User: What surface does this 66-residue minibinder cover on phosphoglycolate phosphatase from Paenibacillus?

Target: MPVKGIIFDMDNTLLQSRIDFAAMKRHIYEHLTDLRLLGADFPLHEHTSATMIEHAREAGLTETGYTEVMGIAAQHELRGMEGAGLEPGARELLETLRGTYTLAVVTNNSCIAAVKALQLTGIEDRFGLIAGREQMTALKPSPSGFLHVLEQFPHIRREEWISVGDSWIDGKGSIGAGLAFISYKTGMDVMRSKGVEPAGRIDALEELTAWLAAWEDLR

Starting binder: MSEEIKRKIEEVVRSVYERSGGRMTEKQAKILGVSLAMFVLHYVSAGASEEEAFQEAKSALKKLAQ

In silico complex, binder last:
Amino acid sequence: MPVKGIIFDMDNTLLQSRIDFAAMKRHIYEHLTDLRLLGADFPLHEHTSATMIEHAREAGLTETGYTEVMGIAAQHELRGMEGAGLEPGARELLETLRGTYTLAVVTNNSCIAAVKALQLTGIEDRFGLIAGREQMTALKPSPSGFLHVLEQFPHIRREEWISVGDSWIDGKGSIGAGLAFISYKTGMDVMRSKGVEPAGRIDALEELTAWLAAWEDLR
Amino acid sequence: MSEEIKRKIEEVVRSVYERSGGRMTEKQAKILGVSLAMFVLHYVSAGASEEEAFQEAKSALKKLAQ
Repeated sequence: MPVKGIIFDMDNTLLQSRIDFAAMKRHIYEHLTDLRLLGADFPLHEHTSATMIEHAREAGLTETGYTEVMGIAAQHELRGMEGAGLEPGARELLETLRGTYTLAVVTNNSCIAAVKALQLTGIEDRFGLIAGREQMTALKPSPSGFLHVLEQFPHIRREEWISVGDSWIDGKGSIGAGLAFISYKTGMDVMRSKGVEPAGRIDALEELTAWLAAWEDLR
Repeated sequence: MSEEIKRKIEEVVRSVYERSGGRMTEKQAKILGVSLAMFVLHYVSAGASEEEAFQEAKSALKKLAQ
């Protein structure tokens, strides 16, 4: 199947993120602990903010508590977006892909912060859709954000999409939506340890063009 | 944040929700409202007027609908 659509993660895939993810995770952890939703032995070290929030939802996080947590996340994301830069090769890659592929972003960030970060780095206009957490029913690794993209481009078949991201949550979410996943920089053994089997790996964004050409030859 | 800006945020969120044709849930709409409010508060704290910050947030929303 030819590729017609490409979904990118934003932080540490298109952008050199300046979000202090450790501080954000610690702030959310403290808030959830104050709500009595995490135990003293919660393995914070083993979780992303997204997986920790999902754990708290299973433990009874209310709708109000969830919106409070998302406000904390937005605060950190907005602080980080002002210092964000482009990943090496991102602008050149997106220019090469323009006109041939439908391009979209799926990020766990608030959609407003994501759009501003992409505007500030000069690549926002390259995407036909920017999907933030407000377009999801659950954060990545849930497939809901990827399914939202598919719904917005009904002329592109599921098999004609690939996704690119640096984290196992991108891989699990996109594969769960039925898409092939390309790991950016993260080793295949790391991905497999999280139950993710990427269709390929690139170590520089420039490599995606060659991967796409090879993929279409082998299909 | 002024009552005027709060009302404008609520109006934008309601409009986006209604135009979604049922694809956006009430929970998603509430999260969007929080995101807009945090955006406005962030830029006001950095010296923007509330109206300037709101207009920037509203402009960003145009990209969500294509």

Model: It covers a mostly helical surface. Binder helix 2 lies along the target stretch from E63 to E82 and reaches across to I112 and E134, while binder helix 3 meets the target around C111, V115 and E124. All structures and outcomes here are computed predictions, with no binding measurements behind them.

User: Each trial is compared with the parent, the best design so far. What does I31Y do to the starting binder?

Model: Binder I31, on helix 2, nestles among target Y66, T67, M70 and E134. The mutation is predicted to be damaging and is not kept. The model cannot place this variant reliably, so its contacts are unknown. Tyrosine may be too bulky for a space that isoleucine fills.

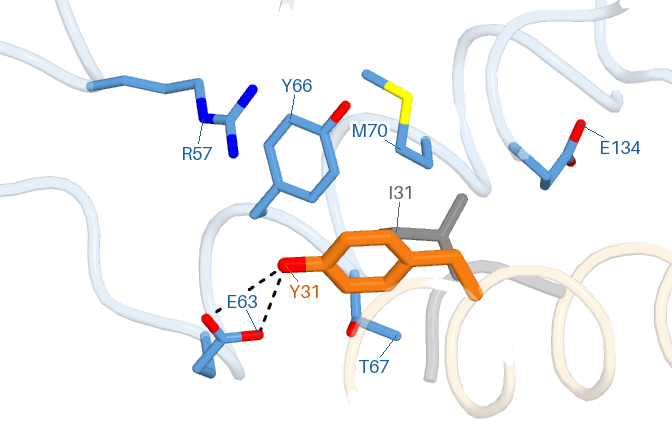
I31Y is shown with the old side chain gray, the new one orange, and target residues including Y66, T67, M70 and E134 blue. Here and below, any dashes link polar atoms that lie close in one sampled model; a bond that most other predictions lack is treated as absent in the text.

User: What about M38H, further along that helix?

Model: Binder M38 rests against target A74 and Q75. Histidine here is expected to reduce affinity, so methionine stays. No dependable binding arrangement emerges, but a rigid, polar ring plausibly follows the target helix less well than a flexible, nonpolar chain.

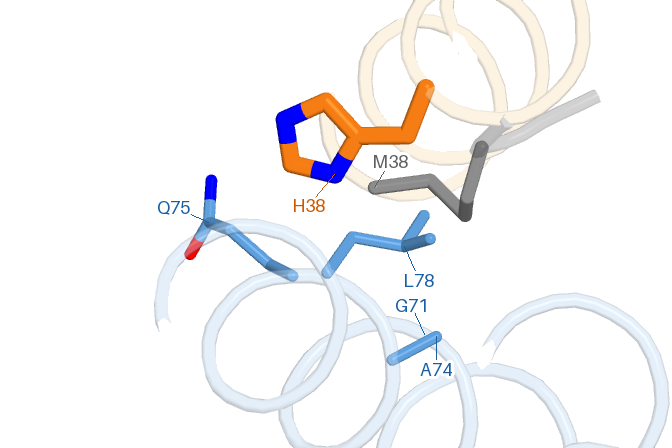
M38H appears beside target G71, A74, Q75 and L78.

User: How does K27Y fare?

Model: Binder K27, on helix 2, leans on target E63. The mutation is predicted to be tolerated, with no clear change, and the parent stands. Tyrosine touches target E63 and Y66, and binder Q28 adds a hydrogen bond to the backbone of target E134. Extra contacts alone evidently need not improve a design.

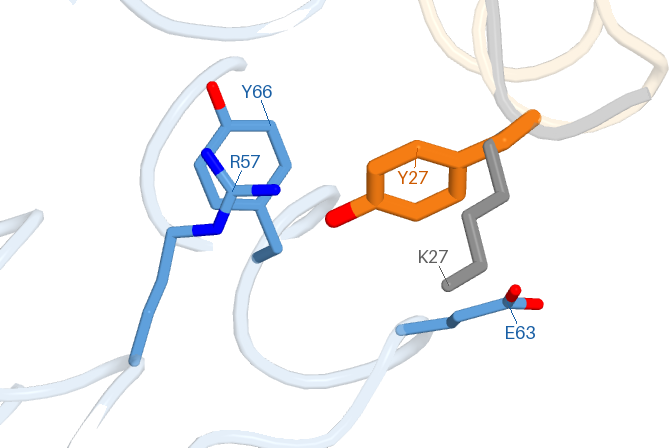
K27Y is drawn with target R57, E63 and Y66.

User: And L36H?

Model: Binder L36, also on helix 2, makes a hydrophobic contact with target I112. The variant is less likely to bind, by the model, and is set aside. Its position on the target is uncertain, though a polar ring is probably a poor partner for the hydrocarbon side chain of isoleucine.

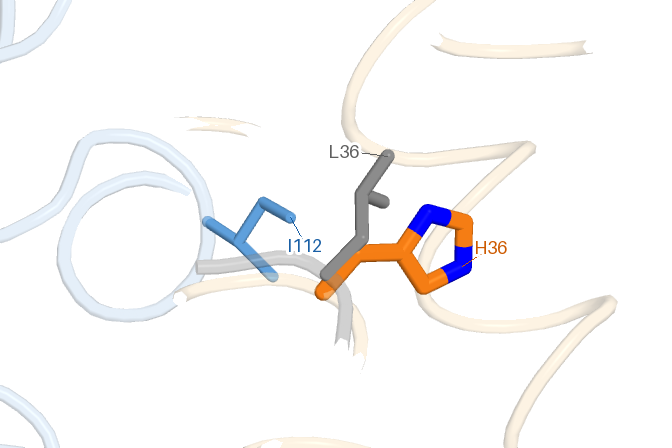
L36H is shown next to target I112.

User: What happens with L64V?

Model: Binder L64, on helix 3, contacts target C111 and I130. This trial gives a large predicted gain, and the variant becomes the parent. Valine keeps the contact with C111 but gives up I130, while binder I31 now reaches target R133. A shorter side chain may let the helices settle more comfortably, although the contacts do not explain the size of the effect.

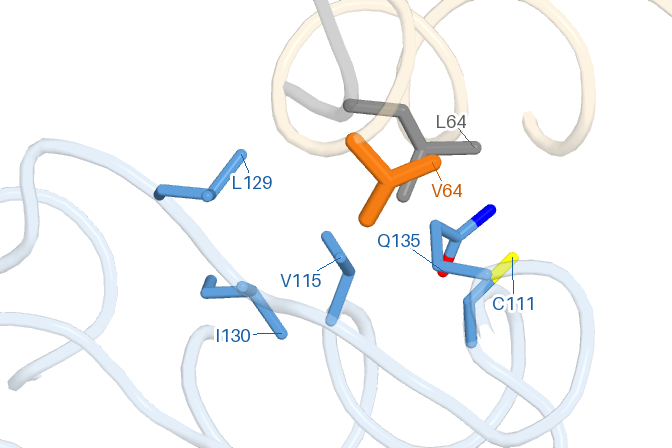
L64V appears with nearby target residues, including C111, V115 and I130.

User: With V64 in place, what does Q28K do?

Model: Binder Q28, on helix 2, lies against target M136 and hydrogen-bonds to its backbone. Lysine is predicted to be severely damaging, so glutamine is retained. The model finds no trustworthy placement for the variant. The neutral amide likely suits that backbone in a way a longer, charged side chain cannot match, particularly near target R133.

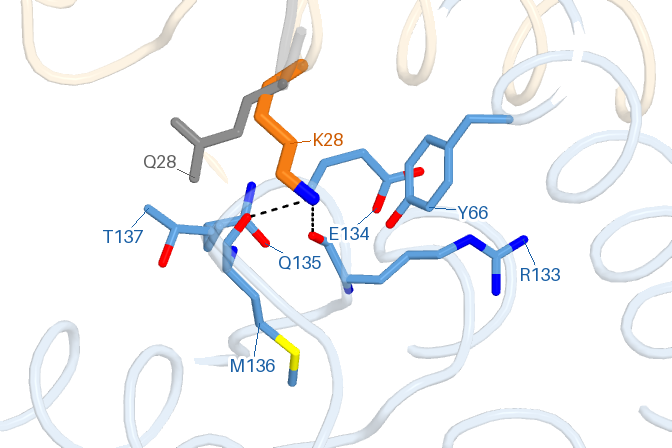
Q28K is shown among target residues including R133, E134 and M136.

User: How about L61A?

Model: Binder L61, on helix 3, has no consistent contact with the target. Alanine is expected to enhance affinity and joins V64 in the parent. It only grazes target I112, but on helix 2, binder L32 and S35 now meet I112, and binder Q28 meets target E134. The benefit therefore seems indirect: removing bulk from one helix may let its neighbor sit closer to the target.

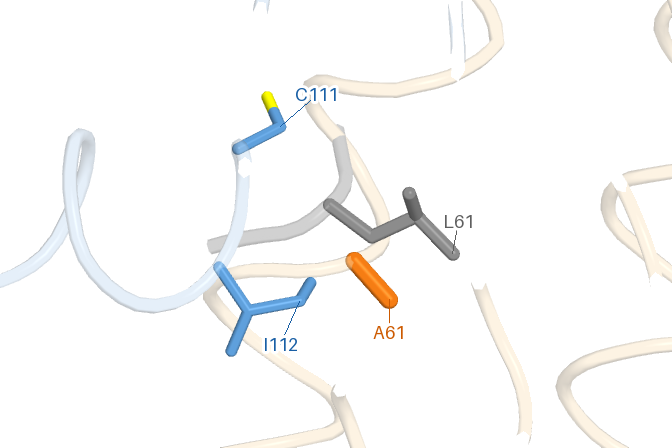
L61A is drawn beside target C111 and I112.

User: K63R keeps the positive charge. What is the result?

Model: Binder K63, on helix 3, touches target V115 and forms a salt bridge with E124. Arginine is predicted to be advantageous and is carried forward with A61 and V64. It preserves those interactions, reaches target I130, and hydrogen-bonds to the backbones of E124 and F127. Elsewhere, binder V34 picks up target T67, while binder I31 loses target E134. Arginine's broad guanidinium group probably helps by engaging backbone oxygens and an acidic side chain at once.

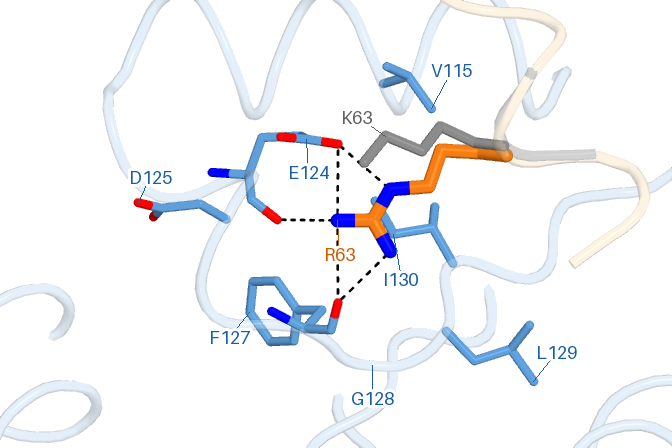
K63R appears with target residues including V115, E124, F127 and I130.

User: What does the same exchange do in K30R?

Model: Binder K30, on helix 2, forms a salt bridge with target E63. Predicted binding is essentially unchanged, so the parent keeps lysine. Arginine makes the same bridge, while binder I31 loses touch with target T67, and binder M38 with target G71. Either positive group appears adequate here, where arginine finds no added backbone bonds.

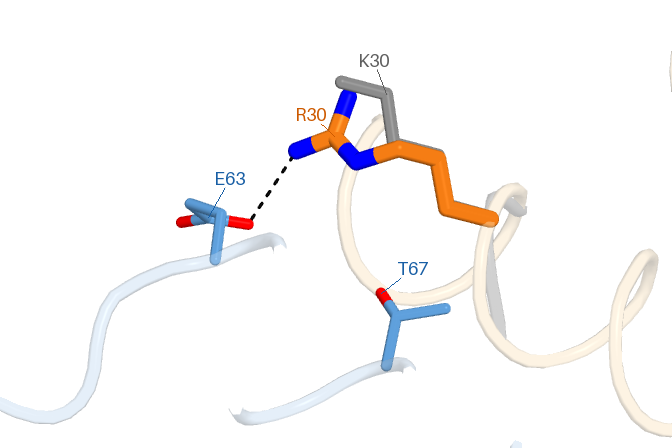
K30R is shown with target E63 and T67.

User: How does the model respond to F39W?

Model: Binder F39, on helix 2, sits among target L78, I112 and K116. The result is a large predicted loss, and the mutation is dropped. Tryptophan touches the same residues, so the contacts alone do not account for it. The larger ring system may fit awkwardly in a space suited to phenylalanine.

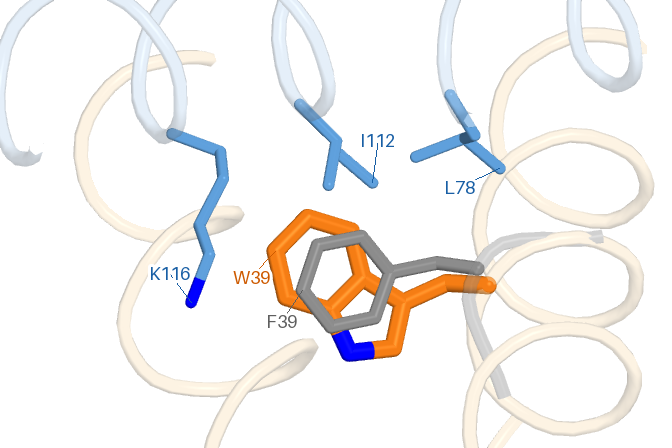
F39W is drawn amid target L78, I112 and K116.

User: And F39R at that position?

Model: This replaces the same phenyl ring between target L78, I112 and K116. By the model, the variant is far less likely to bind, and F39 stays. The binder adopts a different pose, in which arginine makes no lasting target contact. A positive charge is probably unwelcome beside hydrophobic residues and a lysine. Together with tryptophan, this suggests that both shape and nonpolar character matter.

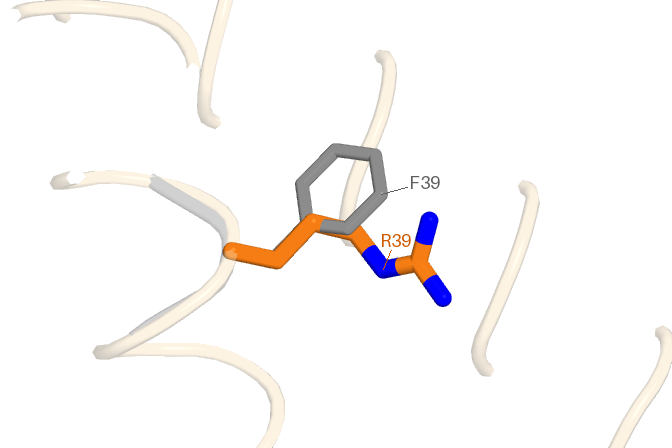
F39R is shown with the old binder laid onto the new pose and no target residue near enough to draw.

User: What comes of R63L?

Model: The parent's R63 contacts target V115 and I130, pairs with the charge of E124, and bonds to the backbones of E124 and F127. Leucine is expected to reduce affinity, so arginine remains. Leucine rests on target V115 and E124, and binder I31 regains target E134, but the salt bridge, backbone bonds and I130 contact disappear. Comparing lysine, arginine and leucine suggests that this position benefits from a long reach and a hydrogen-bonding tip.

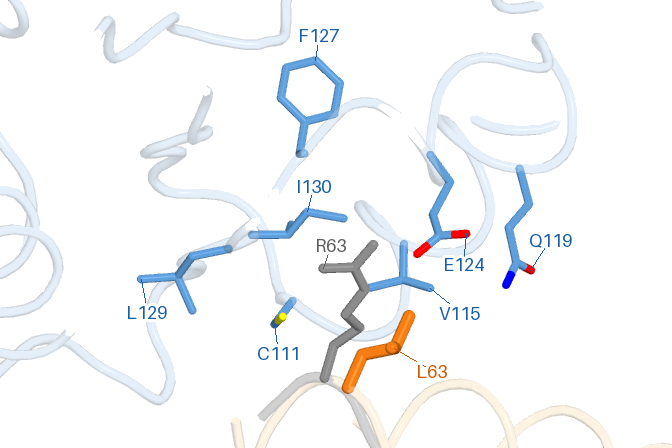
R63L appears near target residues including V115, E124, F127 and I130.

User: What is the prediction for L36Y?

Model: Binder L36 still lies against target I112. Tyrosine is predicted to be highly damaging, leaving the parent unchanged. It also touches I112, but neighboring binder S35 loses its hydrogen bond to target S110 and its contact with I112, and binder V34 parts from target T67. New contacts from binder I31, E56 and A61 to target E134, K116 and I112, respectively, do not compensate. As with histidine, a flat ring bearing a polar group seems to fit less well than leucine, here perhaps by displacing its neighbors.

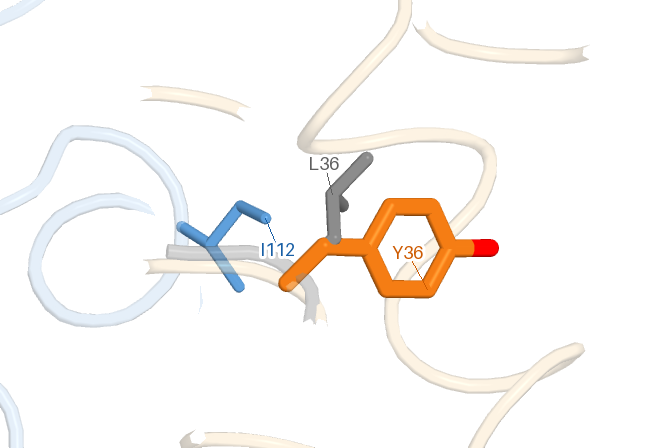
L36Y is drawn alongside target I112.

User: How does A60L compare with the parent?

Model: Binder A60, on helix 3, touches target I112 and V115. Leucine is predicted to be tolerated without a clear benefit, and it is not adopted. It keeps those contacts and extends to target K116, while binder I31 recovers target E134. There appears to be spare room here, but little reward for filling it.

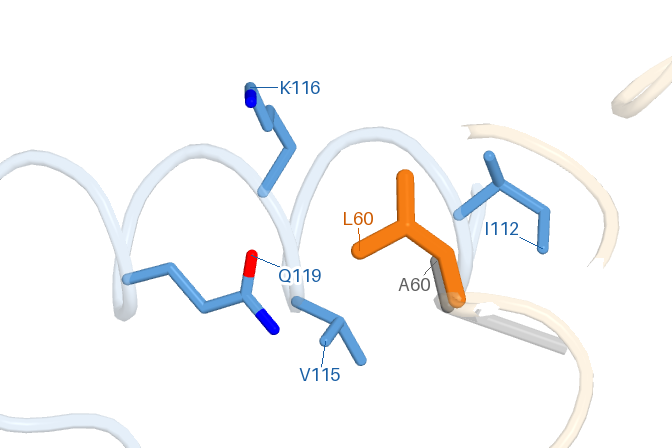
A60L is shown with target I112, V115, K116 and Q119.

User: What about V34T?

Model: Binder V34, on helix 2, rests on target T67. The predicted effect is neutral, and valine stays. Threonine makes the same contact, probably because it has a similar branched shape and its hydroxyl is acceptable beside the target's own threonine.

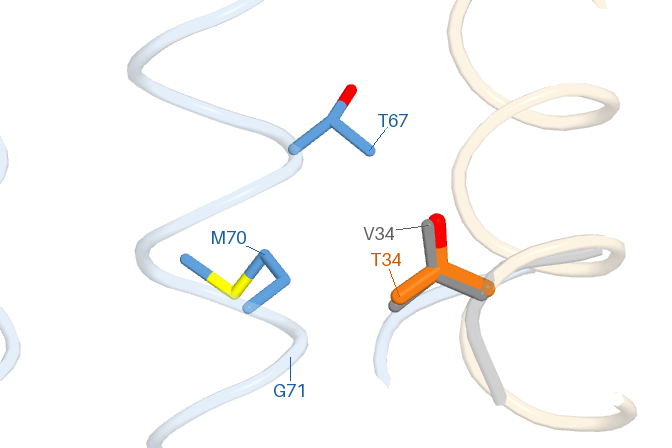
V34T appears beside target T67, M70 and G71.

User: Which design ranks best overall?

Model: The design carrying L61A, K63R and L64V ranks best, with a large predicted gain over the start and an interface the model places confidently. All three mutations lie on helix 3.

Its sequence is: MSEEIKRKIEEVVRSVYERSGGRMTEKQAKILGVSLAMFVLHYVSAGASEEEAFQEAKSAAKRVAQ

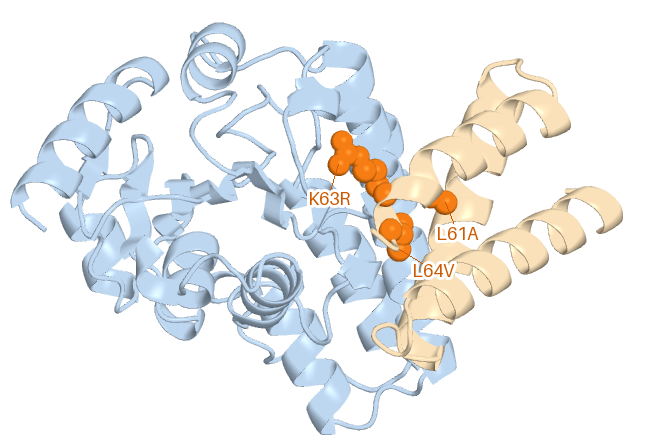
The whole final complex is shown with the target pale blue, the binder pale orange, and side chains that differ from the start as orange spheres.

User: What does this target want from a binder?

Model: The predictions favor a closely fitted hydrophobic face on binder helix 2. That means branched I31 against target Y66, T67 and M70, flexible M38 against target A74 and Q75, aliphatic L36 on target I112, and the phenyl ring of F39 between target L78, I112 and K116.

They also favor polar groups that reach the target backbone: binder Q28 at target M136, and binder R63 at target E124 and F127, with its salt bridge to E124. Binder S35 hydrogen-bonds to target S110 and E134, and binder E56 pairs with target K116, though no trial tests these positions directly. On helix 3, the smaller alanine at 61 and valine at 64 are preferred to leucine. Binder positions 27, 30, 34 and 60 accept the alternatives tried.

By the model, the changes to avoid are rings bearing polar groups at binder positions 31, 36 and 38, extra bulk or positive charge at 39, lysine at 28, and a purely nonpolar side chain at 63.